Scientist: A methionine, its long, flexible side chain set among small hydrophobic residues and lysines, marks the mostly helical site on our target, an ArsR family transcriptional regulator from a Bacteroidota bacterium.

The target sequence is: MNTHTSIPKVQIAMEKCGYQSLHLMDDPDKLKRVARLMKTVGHPSRILIIDLLLEQDRLPVKDIYEAVDISQSSASQHLKALEDVGILISEREGKHICYMIQNNQVRNLLGCVTACTDC

The starting design, a minibinder of 66 residues, is: QSKEEEFAELLERLSNSESDDETVRIVLEIQRFFQRVGFPEAKKEGDPKAFRIFAIMKALFNLAAQ

Modelled complex:
């Protein structure tokens, strides 16, 4: 039996820099999941946080809200939302909580797109 | 209407959507926008921050569709 829930084909996605035609109309449930994720991440401040963390390896929450110029409470809400959907991960370092891009696969996919800005 | 303004409007509508059906419609508009806008050829001479935001959103869209 073919498994429909196999591990995402990350290697194929890594071979192509983000410009893929998506057949979302053929899979209504996937379309809904994509839509919910896009609504979660489609906030300007959240995108700026991602861009900041692509450039910096890891940052404590204070450095993030100062760099993006938002309140601490707004930053905490955005960081939590991004962590909940699997884009970011947090680690405690002493009395500080630091955030970073969840793993090398996510970082490489996002970095491939930004590296193409020199093309 | 510039590409940056069009994309910002799409994101605002997405943020304000109130149902799954509305959110889906807006995401399909964003997909069509990505298909019309040639990436990455427009990147160096426009607003670099706006293009980075656009590029990140397109990458996340592709990742989510996996």
């Amino acid at each position: 039996m073919n498994t429909h829930t196999s591990i995402p084909k990350v290697q194929i996605a890594m071979e192509k820099c983000g410009y893929q035609s998506l057949h979302l109309m053929d899979d209504p449930d996937k379309l809904k999941r994509v839509a919910r994720l896009m609504k979660t991440v489609g906030h300007p401040s959240r995108i700026l946080i991602i861009d900041l963390l692509l450039e910096q390896d890891r940052l404590p929450v204070k450095d993030i809200y100062e760099a993006v110029d938002i309140s601490q409470s707004s930053a905490s809400q955005h960081l939590k939302a991004l962590e909940d959907v699997g884009i970011l991960i947090s680690e405690r370092e002493g009395k500080h909580i630091c955030y970073m891009i969840q793993n090398n696969q996510v970082r490489n996919l996002l970095g491939c797109v930004t590296a193409c800005t020199d093309c | 209407q510039s590409k940056e303004e069009e994309f910002a409007e799409l994101l605002e509508r997405l943020s304000n959507s109130e149902s799954d059906d509305e959110t889906v419609r807006i995401v399909l508009e964003i997909q069509r926008f990505f298909q019309r806008v040639g990436f990455p050829e427009a990147k160096k001479e426009g607003d670099p921050k706006a293009f980075r935001i656009f590029a990140i959103m397109k990458a996340l869209f592709n990742l989510a569709a996996q």

How do they fit together?

Colleague: That methionine is the target's M38, and all three binder helices reach it. The structures and binding effects we discuss are all predicted by computation, not measured in a laboratory.

Scientist: Each trial mutates the best binder so far, the parent sequence. What does F34W do in helix 2?

Colleague: It is predicted to be helpful and enters the parent sequence. Neither ring keeps a steady hold on the target, so the contacts leave the gain unexplained.

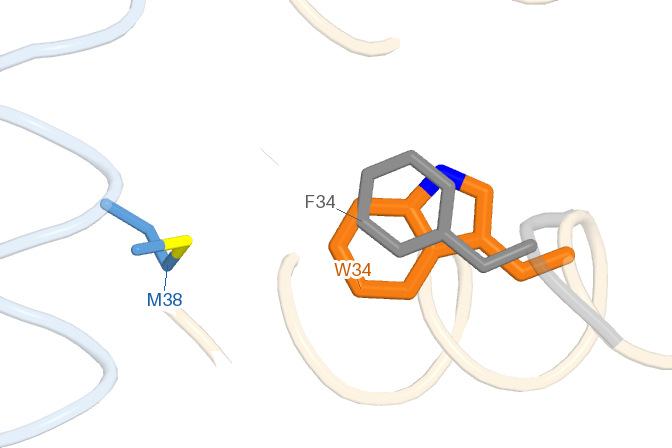
F34W near the target's M38, with the old side chain gray, the new one orange and target residues blue. Each close-up shows one of several predicted models, with close polar atoms joined by dashes; some don't hold up in repeat predictions, and the text doesn't count them.

Scientist: What about A65H, at the end of helix 3?

Colleague: That is expected to hurt, so alanine stays. Histidine keeps the hydrogen bond to the target's K30 and the contact with L22, but trades packing on L24 for K30. The binder's S15 and Q66 also lose backbone hydrogen bonds, suggesting that the larger ring disturbs the fit.

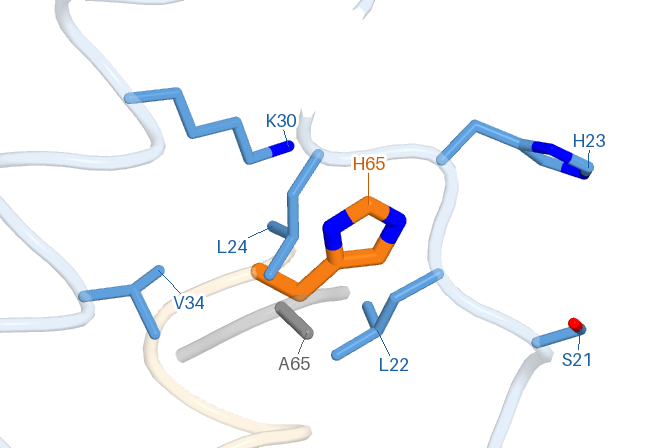
A65H with the target's L22, L24 and K30.

Scientist: And L28A+M57L, in helices 2 and 3?

Colleague: The pair is predicted to be very harmful and is dropped. No reliable bound structure emerges. In the parent sequence, L28 rests on the target's M25 and L31, and M57 on its V41, G42 and I47. Alanine removes hydrophobic surface and leucine replaces a flexible chain with a branched one, so either could be responsible.

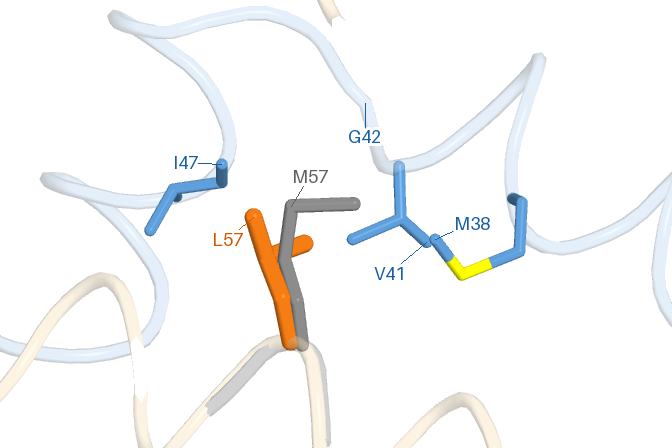
M57L with the target's M38, V41, G42 and I47.

Scientist: How does L14W+F61I fare, in helices 1 and 3?

Colleague: It is expected to hurt badly, and both are discarded. The binder's L14 normally lies against the target's M38 and K39, while F61 covers the target's L22, L24, V34 and M38. With one enlarged and the other shrunk, the binder's placement becomes uncertain, and the blame can't be divided.

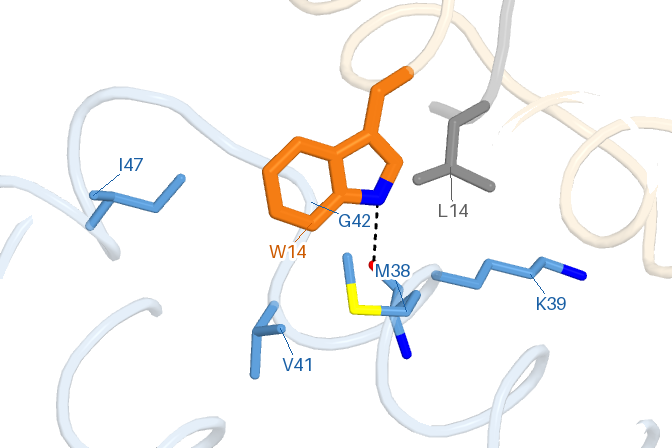
L14W with the target's M38, K39 and G42.

Scientist: What happens with L60T, in helix 3?

Colleague: It is predicted to be very helpful and is carried forward. Leucine touches the target's V41, I87 and L110, whereas threonine sits against L37, M38 and V41. The binder's W34 now reaches the target's M38 too, and A64 gains contact with its L37. A shorter side chain may let the binder settle closer to that target helix.

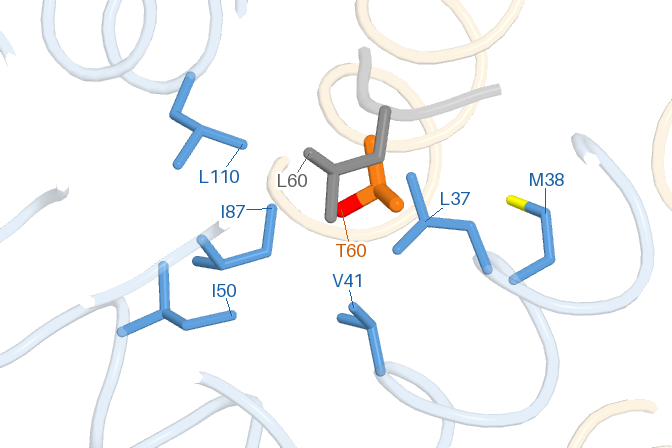
L60T with the target's L37, M38, V41, I87 and L110.

Scientist: What does L14Q do in helix 1?

Colleague: It is expected to hurt greatly, so leucine remains. Glutamine still lies against the target's M38 and K39 and even adds a hydrogen bond to the M38 backbone, but the binder's F39 and Q66 lose contacts. That bond probably cannot repay the cost of putting a polar amide against a greasy surface.

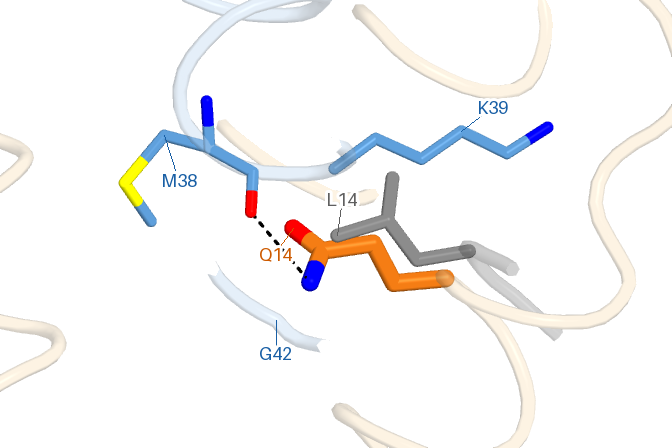
L14Q with the target's M38, K39 and G42.

Scientist: And its neighbor, with S15D?

Colleague: That is predicted to be harmless, with no real gain, so serine stays. Serine only grazes the target's K39, while the aspartate variant forms a backbone hydrogen bond to it. No salt bridge appears, which may be why the added charge earns nothing.

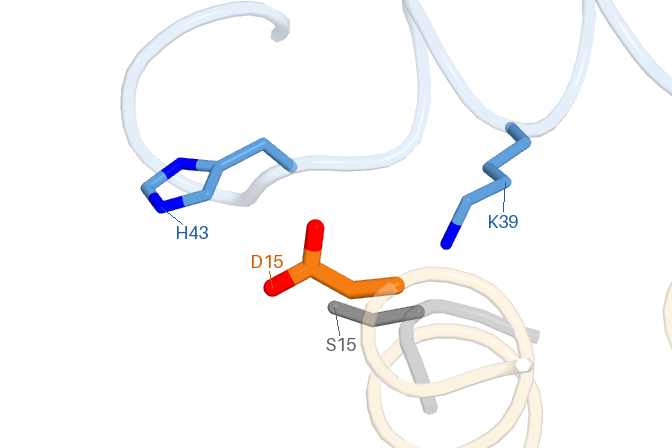
S15D with the target's K39 and H43.

Scientist: What comes of Q31H+K58R, in helices 2 and 3?

Colleague: Together they are predicted to be harmless, leaving things about level, and neither is adopted. The original residues have no lasting target contact in this parent sequence. Histidine just brushes the target's L22 and arginine its Y19, probably too lightly to matter.

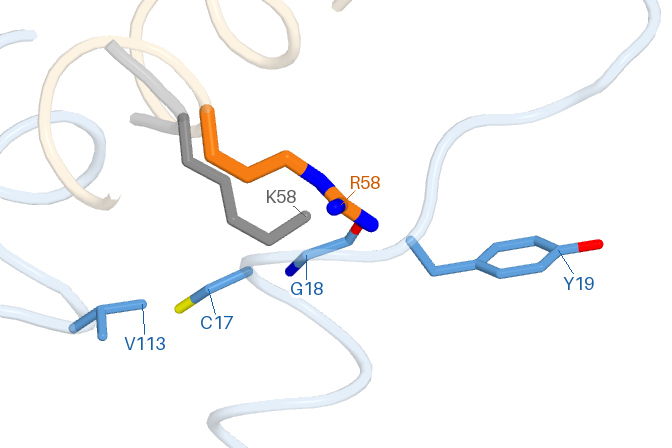
K58R with the target's C17, Y19 and V113.

Scientist: How about A64L, late in helix 3?

Colleague: It is predicted to be very harmful and is rejected. Both residues meet the target's V34 and L37. Elsewhere, the binder's L28 gains the target's M25, while F39 loses its V113. With the local partners unchanged, I infer that alanine already fills the space and leucine crowds it.

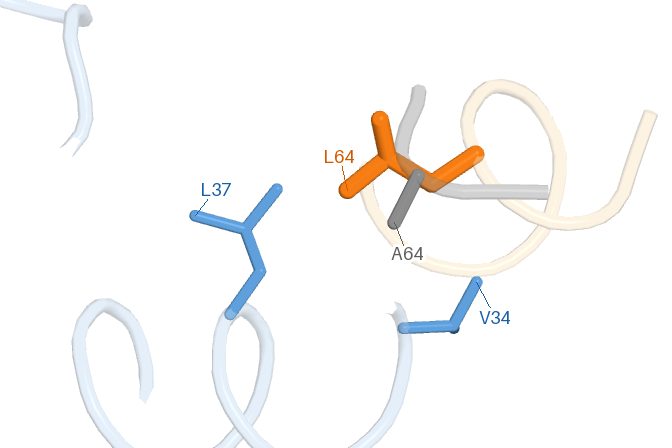
A64L with the target's V34 and L37.

Scientist: And V24Y+A55S, in helices 2 and 3?

Colleague: The combination is expected to hurt and isn't kept. Tyrosine retains valine's contacts with the target's L31 and K32 and adds A35. Serine only skims the target's V113, where alanine rests on both V113 and T114. The binder's L28 and Q31 gain contacts, but D20 loses its salt bridge to the target's R36, and T23 slips off its A35. Either mutation could drive that rearrangement.

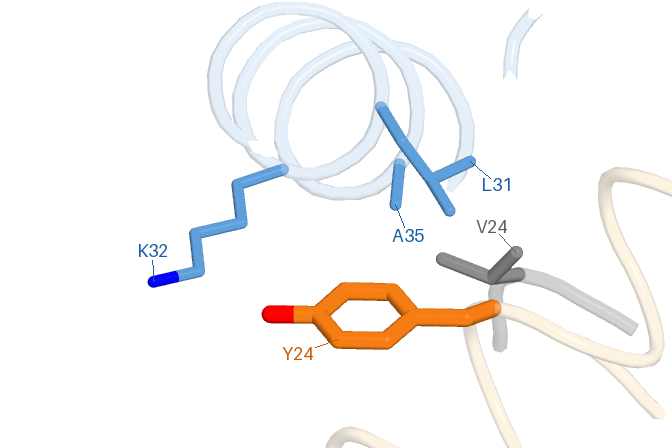
V24Y with the target's L31, K32 and A35.

Scientist: What does A59P do, within helix 3?

Colleague: It is expected to hurt severely, so alanine stays. Proline touches the same target residues, L110 and V113, but the binder's F39, A55 and Q66 lose contacts. Proline has no backbone NH to donate a helical hydrogen bond, so it may distort this helix.

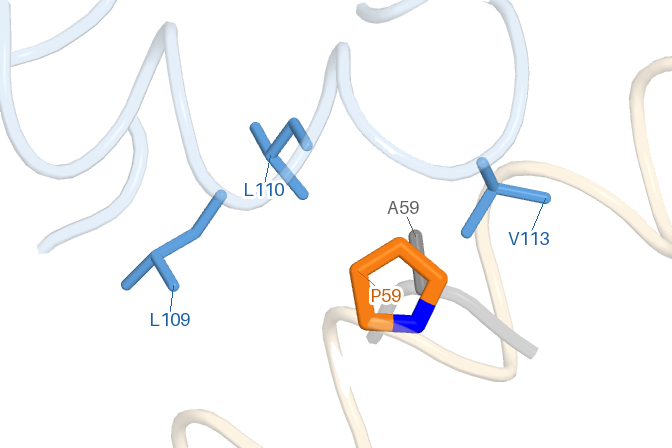
A59P with the target's L109, L110 and V113.

Scientist: What about L14F+R52Q, in helices 1 and 3?

Colleague: That pair is predicted to be very harmful and is set aside. It yields no trustworthy complex. Phenylalanine puts a rigid ring where leucine meets the target's M38 and K39, and neutral glutamine cannot reproduce arginine's salt bridge to the target's D51. Either change might be enough.

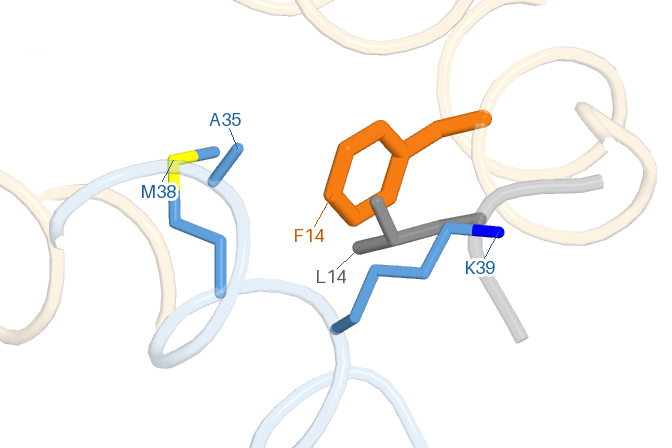
L14F with the target's A35, M38 and K39.

Scientist: How does A59L compare with the parent sequence?

Colleague: It is expected to hurt and is not retained. Leucine keeps the target's V113 but exchanges L110 for L109. Although the binder's L28 picks up the target's M25, F39 loses its C119 and A55 its T114. The extra hydrophobic bulk seems to displace nearby contacts.

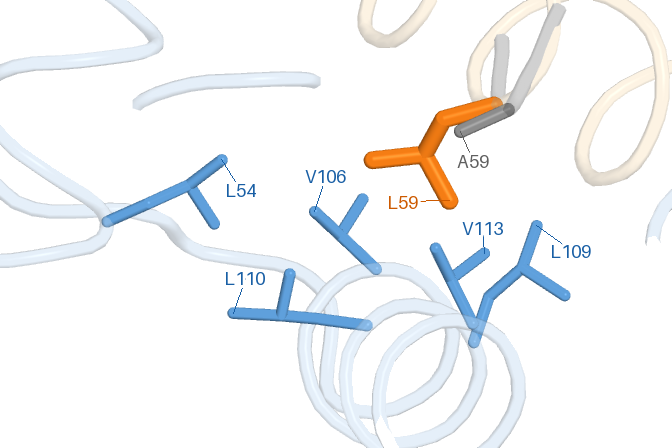
A59L with the target's L109, L110 and V113.

Scientist: And A59Y at the same position?

Colleague: It is predicted to be harmful, and alanine again remains. Tyrosine lies on the target's L109 and L110, giving up V113. The binder's K43 and F51 reach the target's T117, but F39 and A55 lose the same contacts as with leucine. A large side chain apparently fits awkwardly here.

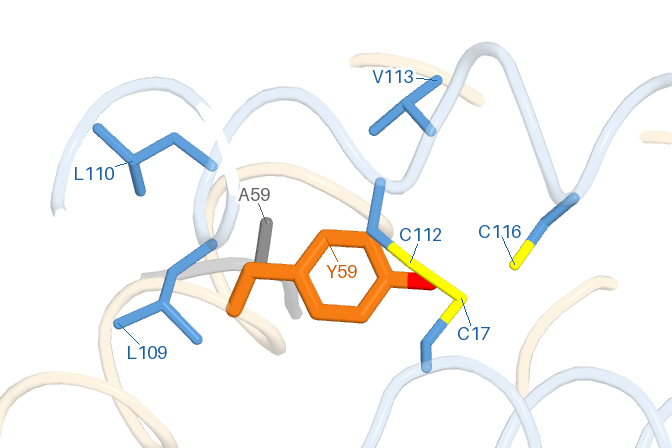
A59Y with the target's L109, L110 and V113.

Scientist: What happens with L11S, in helix 1?

Colleague: It is expected to hurt a great deal, so leucine is kept. Leucine only lightly touches the target's G42 and I47, serine makes no stable contact, and the binder's F39 loses the target's C119. Those modest changes hardly explain so large an effect. Perhaps leucine also supports the binder's own fold.

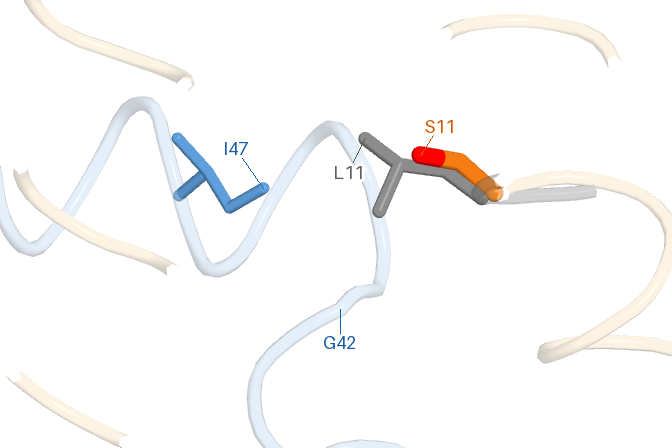
L11S with the target's G42 and I47.

Scientist: How about I53L, in helix 3?

Colleague: It is predicted to be harmful, and isoleucine stays. Both isomers lean on the target's I47, so the contacts offer no explanation. The position of the branch may affect how snugly they fit.

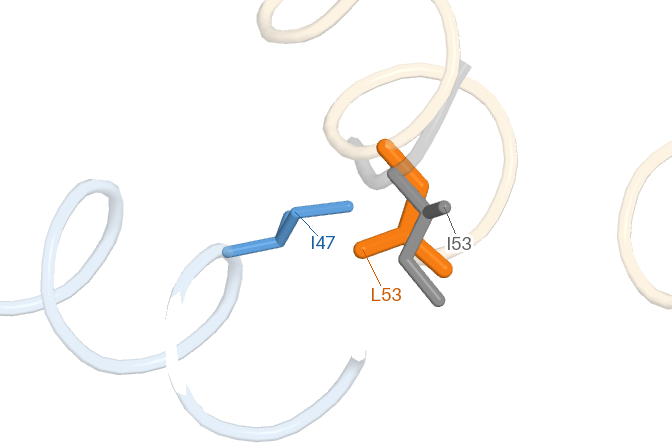
I53L with the target's I47.

Scientist: And T23Y, in helix 2?

Colleague: It is predicted to be very harmful and is discarded. Threonine tucks against the target's A35 and K39, but with tyrosine there is no dependable binding arrangement. There is probably too little room for an aromatic ring.

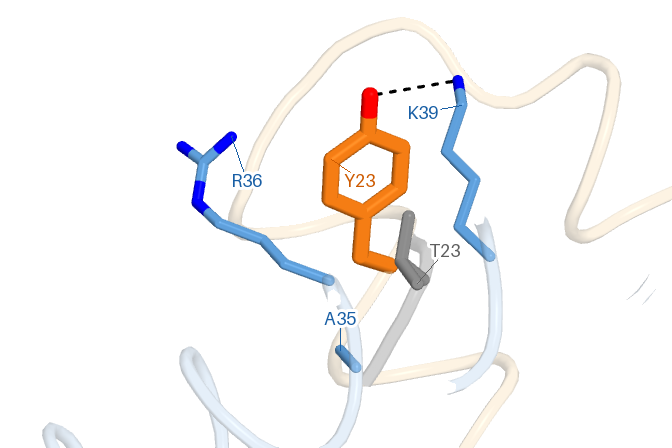
T23Y with the target's A35, R36 and K39.

Scientist: What does K58R+A59N do in helix 3?

Colleague: The pair is expected to help, and both join the parent sequence. Lysine has no steady partner, whereas arginine hydrogen-bonds to the backbone of the target's T114 and A115. Alanine rests on the target's L110 and V113, whereas asparagine packs against L109 and L110 and hydrogen-bonds to the backbone of both and of C112.

The binder shifts, with F51 gaining the target's V113 while W34 leaves its M38 and F39 leaves its V113 and C119. Backbone carbonyls where a helix gives way to a loop often lack partners, which may suit these hydrogen-bond donors. Still, neither mutation gets sole credit, since K58R changes little alongside Q31H and A59N never appears alone.

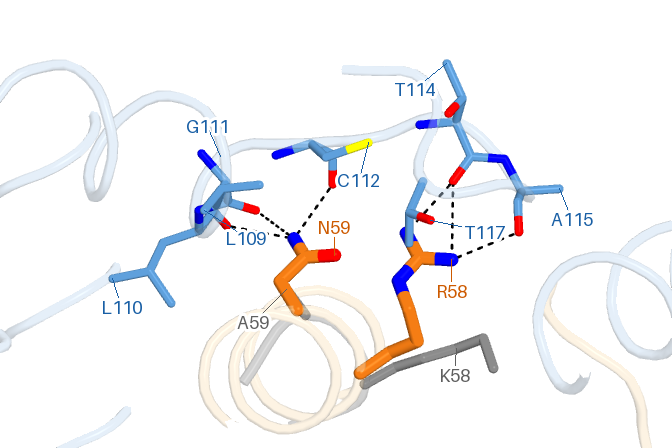
K58R+A59N with the target's L109, L110, C112, T114 and A115.

Scientist: Which design is best overall?

Colleague: The one carrying F34W+K58R+A59N+L60T. It is predicted to be much better than the start, and its modelled interface is confident.

Its sequence is: QSKEEEFAELLERLSNSESDDETVRIVLEIQRFWQRVGFPEAKKEGDPKAFRIFAIMRNTFNLAAQ

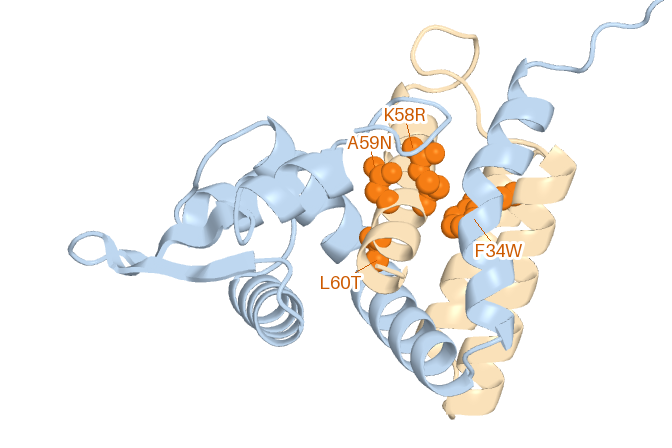
The final complex, with the target pale blue, the binder pale orange and side chains that differ from the start as orange spheres.

Scientist: So what does this target want from a binder?

Colleague: The predictions favor close, mostly hydrophobic packing around the target's V34, L37, M38, V41 and I47. On the binder, that means leucine at 14, isoleucine at 53, and compact side chains at 23, 60 and 64, with threonine at 60 giving the largest gain. The binder's M57 and F61 also cover this surface, though they are only mutated in pairs. Leucine at 11 and tryptophan at 34 are favored for reasons the contacts don't reveal.

Around that core, the preferred design pairs the binder's D20 with the target's R36 and the binder's R52 with the target's D51. Its R58 and N59 together offer hydrogen bonds to the target's backbone from L109 to A115.

The predictions argue against bulk at binder positions 23, 64 and 65, proline or large hydrophobic side chains at 59, and polar replacements such as serine at 11 or glutamine at 14.